# Antibody mutations at a gamma-butyrobetaine hydroxylase-like domain

A tryptophan in one of the target's loops is the most distinctive residue of this site, which also spans strands bearing arginines, glutamates and aliphatic side chains. The target was a gamma-butyrobetaine hydroxylase-like N-terminal domain-containing protein from the Terrabacteria group, possibly just one domain of it, and the binder was an antibody Fv. All structures and outcomes described here were computed by a model, and none was measured.

Target sequence: MMSPRMPTPVEVGSIVGKTFRITWSDGHRSTCSWKALRLACPCAHCRGEWADGRTVDPSSIREDVHPMRIERVGAYALQPTWWDGHNTGLYTFHMLRFELCECAECTAARSARAAR

Starting antibody: VH: QVQLLESGGKLVKPGGSLRLSCAASGFTFRDYDMIWIRQAPGKGLEWISYIDNFGDETIYADSLMGRFTISRDNAKNSLYLQMNSLRTEDTAVYYCARLFDRDGDVIRPFQYIDHWGQGTLVTVSS VL: DIVMTQSPLSLPVTPGEPASISCRSSQSLLYGNIYYLLEWYLQKPGQSPQLLIYLASNRFSGVPDRFSGSGSGTDFTLKISRVEAEDAGVYYCMQSLKDPRTFGGGTKVEIK

Folding the sequences together gives this model.
């Protein structure tokens, strides 16, 4: 019996549209709005780990925020470059698959864990 | 090498139905968004429908008035156009085409048509 | 819809001479403050269209360097520095910024 492997992207959808969609090796299809993805940027600056202590203000992110490109980084992450040039966030596959998916199944699963 | 081959075009009567197929080879079909474009005899090019690489998202030109359905079968490397309630103005050569948006590990939010099929002629006439 | 207007409609050219084709869009084709989403396609007689230029100025793989694209905003130009016999056909510009994607009306290049 093998341990479950970390899901990896099998198909990455086109990024022309309004959502980021990925089919994972576990069969799940994730979806995330660009604004949600941008607000969740894990880089040190966006998490407020620099001297000023500030995190990203949701109201400062345009509703129509969009990547200029998304690149695969190694075997573990994706890296967007946004329209404003911001590109310092490495979104791990775990983060994209389990923390950021906005589908009904994933939303319910996170709500259930929080209610325990 | 990339190949796209349309088939199914023929003479049909107005009000009839017809399904076009596009066979893809030489590339990983499921990575690419696809489109149909038509060209009426002696006329220019008209974009008519789009489908994303998952087959989830579709867009149609308003001129089709809901009569056409684009679909794909990624397991069979095939794109389809179901045409219903055909009219004489639907007479055209129909092309399938591939939208290119990725290069290696990089995906971009802009797309261009890097390959066209040979086209298949649909004639709608009494 | 974005309207694409090409001129001239017909362009007879002597082999070896330059040719220039104009394409104008009804609105700016700028994307992401960097790219103009404008392509040029050639349809040779009896053939399907083929890509020549993308992003207004980038030659597609295998396209001879006698073809060049330029322009910004709403005004775009395709130039052929020395027309050859195989360049005959109908040239179309297309915008890929907004759906529906739309083509210009075409410019027929004829070799005299």
């Amino acid at each position: 019996m093998m341990s479950p492997r970390m899901p990896t992207p099998v198909e990455v959808g086109s990024i022309v549209g309004k959502t980021f969609r990925i089919t994972w090796s576990d069969g799940h299809r994730s979806t995330c709005s660009w604004k949600a993805l941008r607000l969740a940027c894990p880089c040190a600056h966006c998490r407020g780990e620099w001297a000023d202590g500030r995190t990203v203000d949701p109201s400062s992110i345009r509703e129509d925020v969009h990547p200029m490109r998304i690149e695969r980084v190694g075997a573990y992450a994706l890296q967007p470059t946004w329209w404003d040039g911001h590109n310092t966030g490495l979104y791990t596959f775990h983060m994209l698959r389990f923390e950021l998916c906005e589908c009904a199944e994933c939303t319910a699963a996170r709500s259930a864990r929080a209610a325990r | 090498q990339v190949q796209l081959l349309e088939s199914g075009g023929k003479l049909v009567k107005p009000g009839g139905s017809l399904r076009l197929s596009c066979a893809a080879s030489g590339f990983t079909f499921r990575d690419y968004d696809m489109i149909w474009i038509r060209q009426a005899p002696g006329k220019g090019l008209e974009w008519i429908s789009y489908i994303d690489n998952f087959g989830d998202e579709t867009i149609y030109a308003d001129s089709l008035m809901g009569r056409f359905t684009i679909s794909r079968d990624n397991a069979k490397n095939s794109l389809y156009l179901q045409m219903n309630s055909l009219r004489t103005e639907d007479t055209a050569v129909y092309y399938c085409a591939r939208l290119f948006d990725r290069d290696g590990d990089v995906i971009r939010p802009f797309q261009y048509i890097d390959h066209w099929g040979q086209g298949t002629l649909v004639t709608v006439s009494s | 819809d974005i309207v694409m207007t090409q001129s001239p409609l017909s362009l007879p050219v002597t082999p070896g001479e330059p040719a220039s084709i104009s394409c104008r869009s009804s609105q700016s084709l700028l994307y992401g403050n960097i790219y103009y989403l404008l392509e040029w396609y050639l349809q040779k007689p009896g053939q399907s269209p083929q890509l020549l230029i993308y992003l207004a100025s980038n030659r597609f793989s295998g396209v001879p360097d006698r073809f060049s694209g330029s322009g910004s905003g709403t005004d775009f130009t395709l130039k052929i520095s020395r027309v050859e016999a195989e360049d005959a056909g109908v040239y179309y510009c297309m915008q890929s910024l907004k759906d529906p994607r739309t083509f210009g009306g075409g410019t027929k290049v004829e070799i005299k």

Residues are numbered sequentially along each chain, without an antibody numbering scheme. In the starting model, CDR-H1 and CDR-H2 faced target E11 through S14, R21 and R29. CDR-H3 reached target V12, I15 and V16 and ran alongside M68 through R72, while CDR-L1 met H66 and M68. Each step applied one or more mutations to the best design so far and was compared with that design.

## The light-chain edge and the heavy-chain loops

Step 1, light G32Y, gave a predicted gain. The glycine in CDR-L1 had only grazed target M68 and W83. The tyrosine lay against target H66 and W83 and formed a hydrogen bond with H66. An aromatic ring with a hydroxyl suits such neighbors, since it offers both a broad surface and a polar partner. That probably outweighed the contacts lost elsewhere: heavy N53 with the backbone of target S14, heavy F54 with target I22, and light Y31 with target M68. The mutation was carried forward.

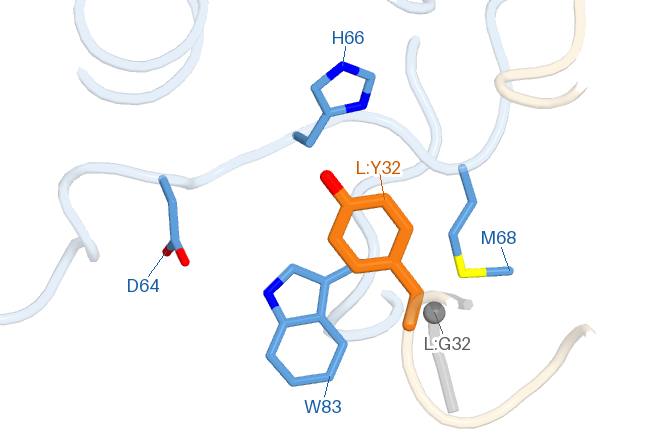
Light G32Y near target H66, M68 and W83, with the old side chain in gray, the new one in orange and target residues in blue. Dashes in these pictures mark polar contacts in a single prediction; only those that persist from model to model count as bonds in the text.

Step 2, heavy D56W, was predicted to destabilize the complex severely. The aspartate in CDR-H2 had formed a salt bridge with target R29. With tryptophan there, the model could not place the antibody reliably, so the new contacts are unknown. Loss of the negative charge is a plausible cause, and the bulk of the indole may have added to it. The aspartate was retained.

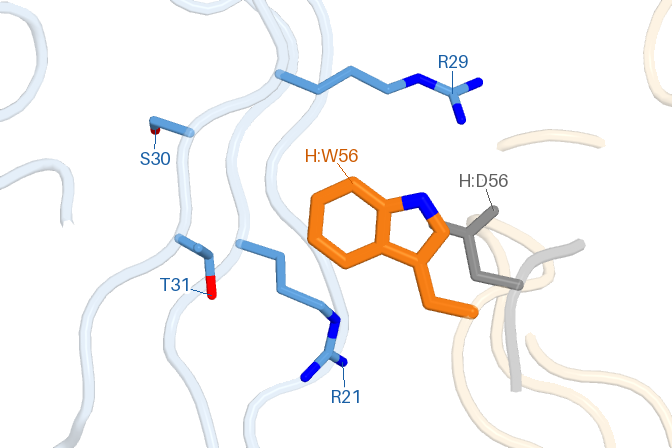
Heavy D56W with target R21, R29, S30 and T31.

In step 3, heavy V106F brought a large predicted loss. The valine in CDR-H3 had rested against target R69 and E71, whose side chains offer short nonpolar stretches beneath their charged ends. The phenylalanine variant also lacked a dependable binding arrangement. A large, rigid ring may not fit where the loop runs so close to the target strand, and the mutation was dropped.

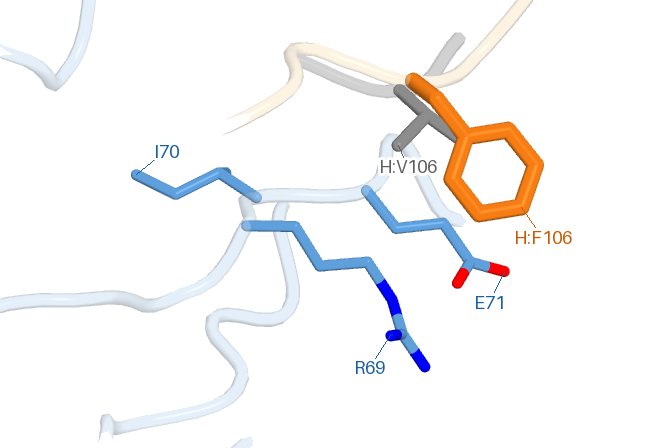
Heavy V106F beside target R69, I70 and E71.

Light N33D, in step 4, left the predicted binding essentially unchanged. The asparagine had made only glancing contact with target W83, and the aspartate had no consistent partner. The position apparently contributed little with either residue, and the asparagine stayed.

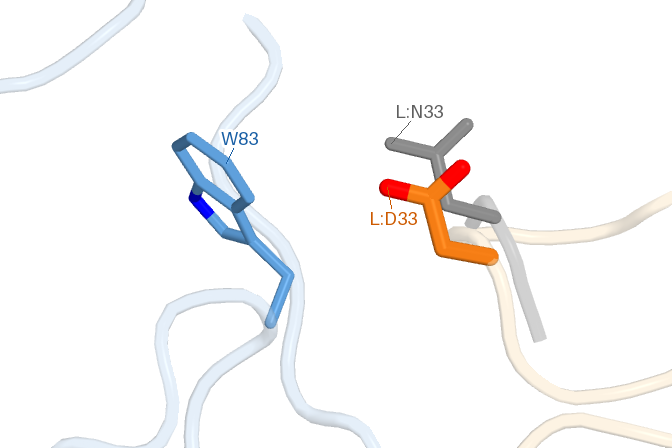
Light N33D near target W83.

## CDR-H3 and the acidic residues of CDR-H2

Step 5 combined heavy I107E/R108F and was expected to hurt considerably. Heavy I107 had nestled against target V12 and I15 while hydrogen bonding, backbone to backbone, with target I70. The glutamate kept these contacts but put a charge against aliphatic side chains, where shedding water is costly. At heavy position 108, arginine and phenylalanine both merely brushed the area of target I15 and M68.

Elsewhere, heavy E57 lost its salt bridge with target R21, heavy P109 lost contact with target I15, and heavy D31 came near the like charge of target E11. Heavy N53 gained contacts with target G13 and S14. The glutamate at heavy 107 is the likelier source of the loss, although the pair did not separate the effects. Neither mutation was kept.

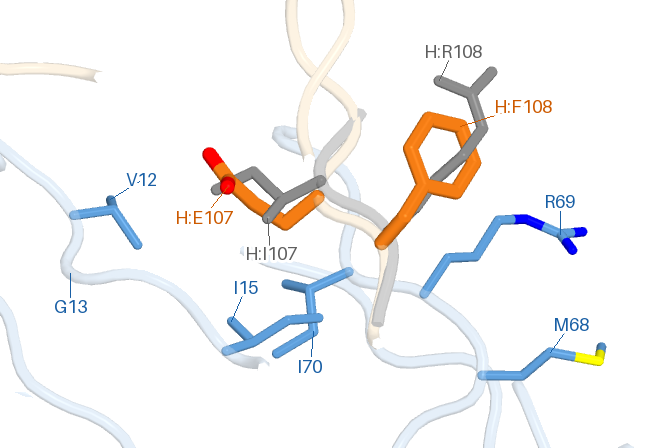
Heavy I107E/R108F with target V12, I15, M68, R69 and I70.

Step 6, heavy E57D, made no appreciable difference to the predicted stability. The shorter acid preserved the salt bridge with target R21 but no longer lay along that side chain. Heavy F54 regained its contact with target I22, while light Y32 lost its hydrogen bond to target H66. Either acid seemed able to reach the arginine, and the glutamate remained.

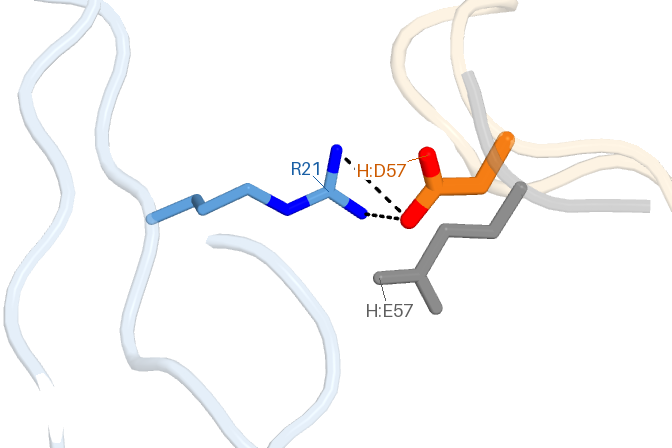
Heavy E57D next to target R21.

A large predicted loss followed heavy D56N in step 7. The salt bridge with target R29 disappeared, and the asparagine only skimmed target T31. The surrounding contacts shifted too. Heavy E57 lost its salt bridge with target R21, heavy R30 no longer rested on target E11, and heavy F54 left target G13. Heavy D52 settled against target R21, and heavy D31 moved against the similarly charged target E11.

Asparagine is nearly the same size as aspartate, so this result points to charge as the important property at heavy 56. That reading also fits the tryptophan result. The mutation was discarded.

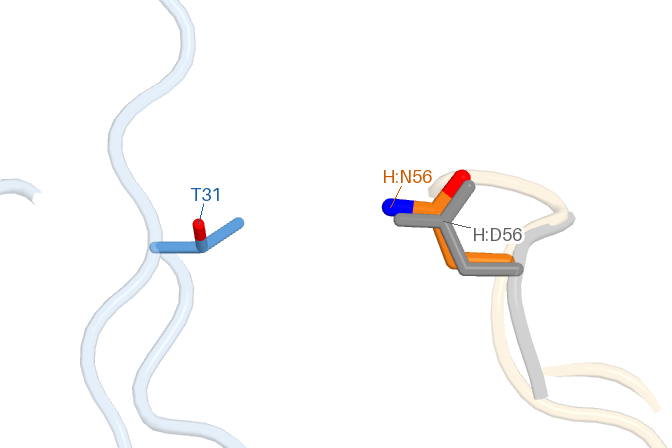
Heavy D56N near target T31, with the earlier antibody superimposed on the new pose.

Step 8, heavy R108Y, was predicted to stabilize the complex. The arginine had made only light contact with target I15 and M68, and the tyrosine did the same while also just reaching target R69. These contacts alone explain little. In the starting model, however, heavy R108 had been close to the positive charge of target R69, so a neutral ring may have relieved some repulsion. The tyrosine joined light Y32 in the best design so far.

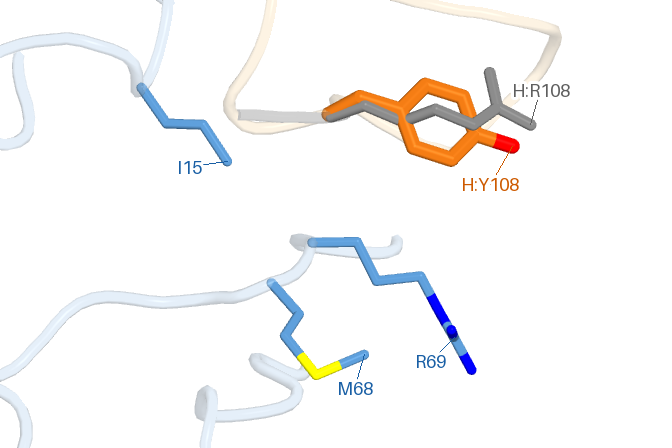
Heavy R108Y with target I15, M68 and R69.

## The light-chain loops and the heavy-chain contact surface

Light R101Y, in step 9, was neutral in the prediction. Neither the arginine nor the tyrosine at this CDR-L3 position made lasting contact with the target, which probably explains why so large a chemical change had so little effect. The mutation was not adopted.

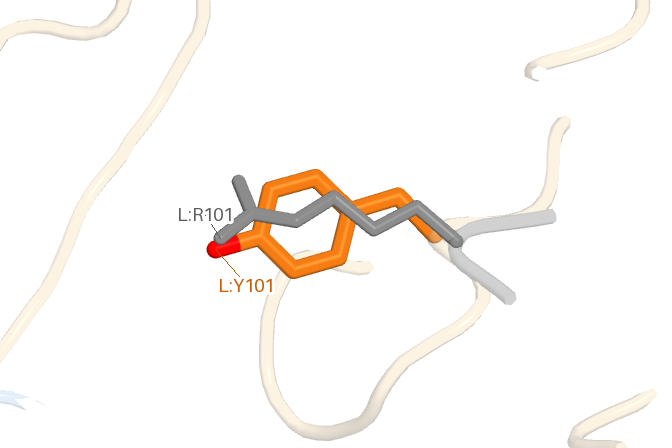
Light R101Y, with no target residue near enough to be drawn.

In step 10, heavy D52T/D105R produced a predicted loss. Heavy D52 had formed a salt bridge with target R21, a residue the threonine hardly reached. The neighboring salt bridges, from heavy D56 to target R29 and from heavy E57 to target R21, also vanished, although heavy F54 gained contact with target V12.

At heavy position 105, the arginine preserved the aspartate's backbone pairing and side-by-side contact with target R72, and it added a hydrogen bond to that residue's backbone. Disruption of the acidic group in CDR-H2 is a reasonable explanation for the loss, but placing a positive charge near target R72 may have contributed. Both mutations were set aside.

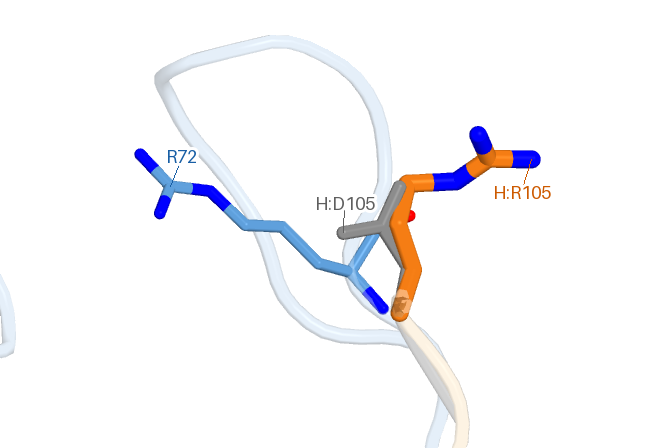
Heavy D105R beside target R72.

Step 11, light Y31L, was expected neither to help nor to hurt. This tyrosine had hydrogen bonded to target H66 in the starting model, but by this point it only brushed that residue. The leucine made no persistent contact. With light Y32 engaging the histidine, position 31 had apparently become peripheral, and it was left as tyrosine.

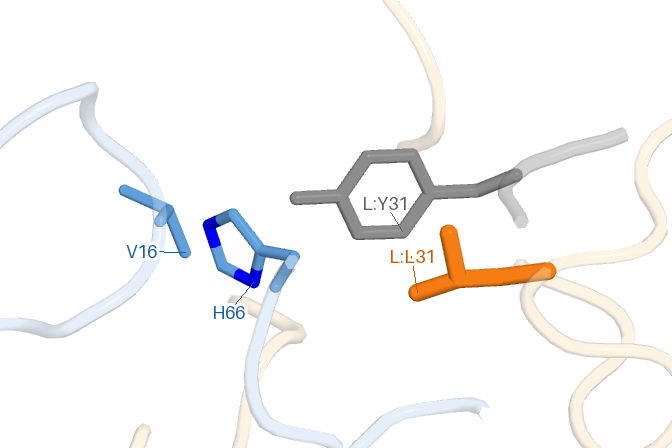
Light Y31L near target V16 and H66.

Step 12, heavy D31S/P109A, was expected to help. The aspartate in CDR-H1 had no regular partner, whereas the serine formed a hydrogen bond with target E11. A neutral hydroxyl can donate to a carboxylate that an aspartate would repel. In CDR-H3, the alanine kept the proline's contacts with target I15 and M68 and added a backbone hydrogen bond with M68. Proline lacks an amide hydrogen, so replacing it plausibly extended the pairing between the loop and the target strand.

Heavy N53 also gained contact with target G13 and a hydrogen bond to the S14 backbone, and heavy F54 reached target V12. The salt bridge from heavy E57 to target R21 was lost. Neither mutation was tested alone, so the gain belongs to the pair, and both were carried forward.

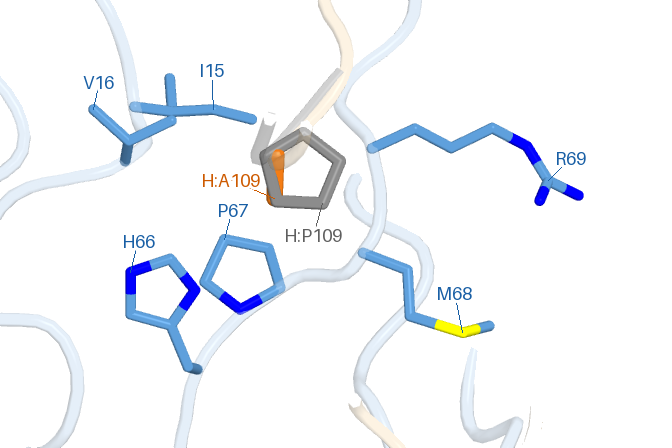
Heavy P109A with target I15, H66, P67, M68 and R69.

## Around target R21, E11 and R72

Heavy D56E, in step 13, had no clear effect on the predicted complex. The aspartate now bridged to both target R21 and R29, and the glutamate did likewise, while light Y32 lost a contact with target M68. Set beside the asparagine and tryptophan results, this suggests that the position needed a negative charge but tolerated an extra methylene. The aspartate was kept.

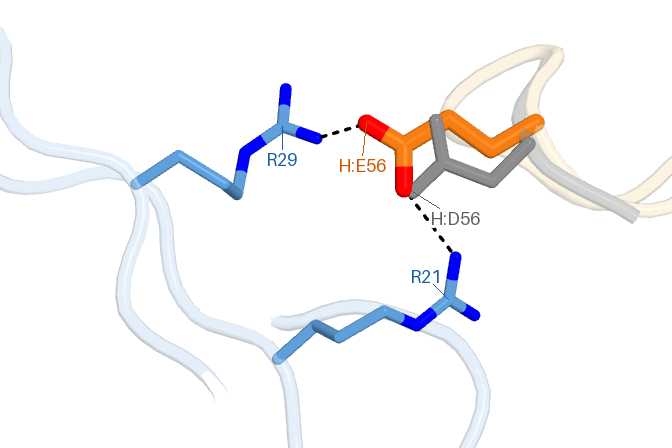
Heavy D56E with target R21 and R29.

In step 14, heavy S31T yielded neither a predicted gain nor a loss. Threonine preserved the hydrogen bond to target E11 and also leaned against that residue. The shared hydroxyl appeared to be the useful feature, with no evident benefit from the added methyl group. The serine stayed.

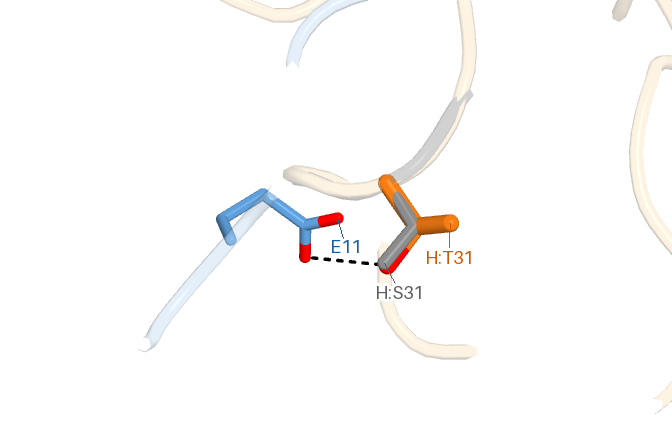
Heavy S31T next to target E11.

Step 15, heavy V106L/Y108F, left the predicted stability about where it was. Leucine retained the valine's contact with target E71 but not with R69. Phenylalanine lay against target R69 as the tyrosine now did, and heavy Q111 gained a hydrogen bond to target S14.

Unless the mutations offset each other, heavy 108 did not need its hydroxyl, and heavy 106 accepted a somewhat larger aliphatic residue despite the poor result with an aromatic one. The tolerance of heavy F108 here also strengthened the suspicion that I107E caused the loss in step 5. The pair was not carried forward.

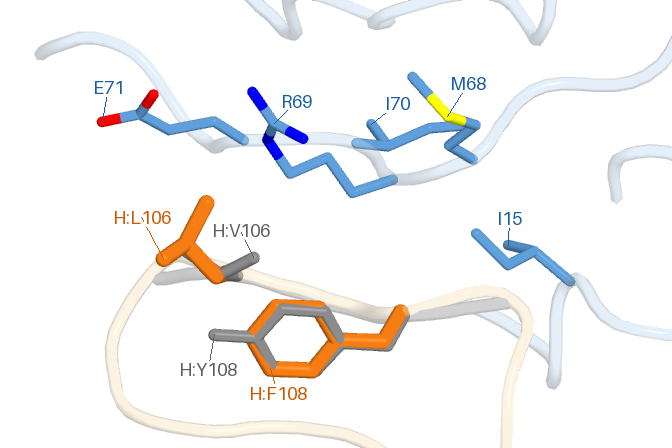
Heavy V106L/Y108F with target I15, M68, R69, I70 and E71.

The prediction was indifferent to heavy D105Y in step 16. Like aspartate and arginine before it, tyrosine lay against target R72 and paired with it through the backbone. This contact therefore seemed to depend mainly on the main chain, and the aspartate remained.

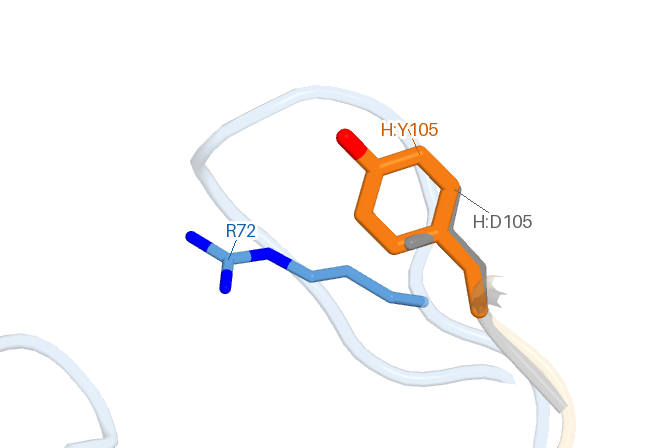
Heavy D105Y beside target R72.

With heavy R30K in step 17, the predicted binding held steady. Lysine maintained the salt bridge with target E11, though it lacked the arginine's close side-chain contact. A positive charge was apparently sufficient, and the arginine was retained.

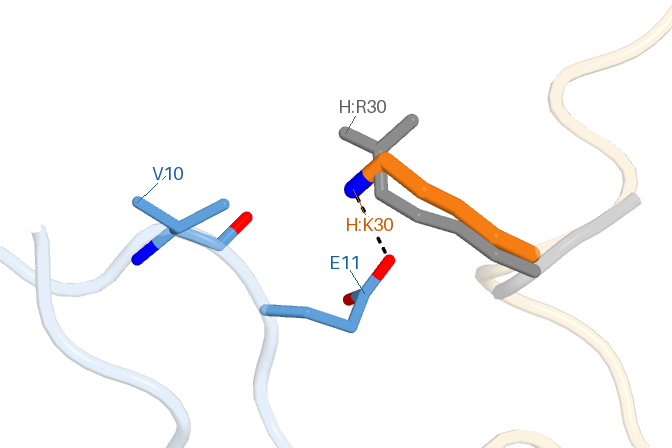
Heavy R30K near target V10 and E11.

## The interface as a whole

The best design overall was the one from step 12, carrying light G32Y and heavy D31S/R108Y/P109A. It showed a large predicted gain over the starting antibody, and its interface was modelled with confidence.

Final antibody: VH: QVQLLESGGKLVKPGGSLRLSCAASGFTFRSYDMIWIRQAPGKGLEWISYIDNFGDETIYADSLMGRFTISRDNAKNSLYLQMNSLRTEDTAVYYCARLFDRDGDVIYAFQYIDHWGQGTLVTVSS VL: DIVMTQSPLSLPVTPGEPASISCRSSQSLLYYNIYYLLEWYLQKPGQSPQLLIYLASNRFSGVPDRFSGSGSGTDFTLKISRVEAEDAGVYYCMQSLKDPRTFGGGTKVEIK

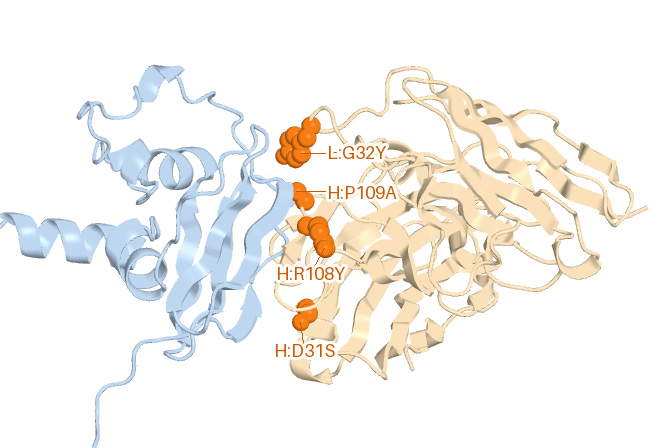
The final complex, with the target in pale blue, the antibody in pale orange and the side chains that differ from the start as orange spheres.

The predictions favored a binder that matched the target's charges. Target R21 and R29 called for acids, supplied by heavy D52 and by either aspartate or glutamate at heavy 56. Target E11 was suited by a basic residue at heavy 30 and a small hydroxyl residue at heavy 31, and it also formed a salt bridge with heavy R102. Between these charged groups, heavy F54 covered target E11 through G13, R21, I22 and R29, while heavy N53 and D33 supplied hydrogen bonds around target V12 and S14. Those residues and heavy R102 were never varied.

Along CDR-H3, the predictions favored backbone pairing with target R72, I70 and M68 through heavy 105, 107 and 109. The preferred side chains were aliphatic at heavy 106 and 107, neutral and aromatic at heavy 108, and alanine, with its free amide hydrogen, at heavy 109. On the light chain, they favored a tyrosine at position 32 against target H66, M68 and W83. The changes to avoid were removing the charge at heavy 56 and placing phenylalanine at heavy 106. On the less direct evidence of paired mutations, the predictions also argued against losing the acid at heavy 52 or introducing one at heavy 107.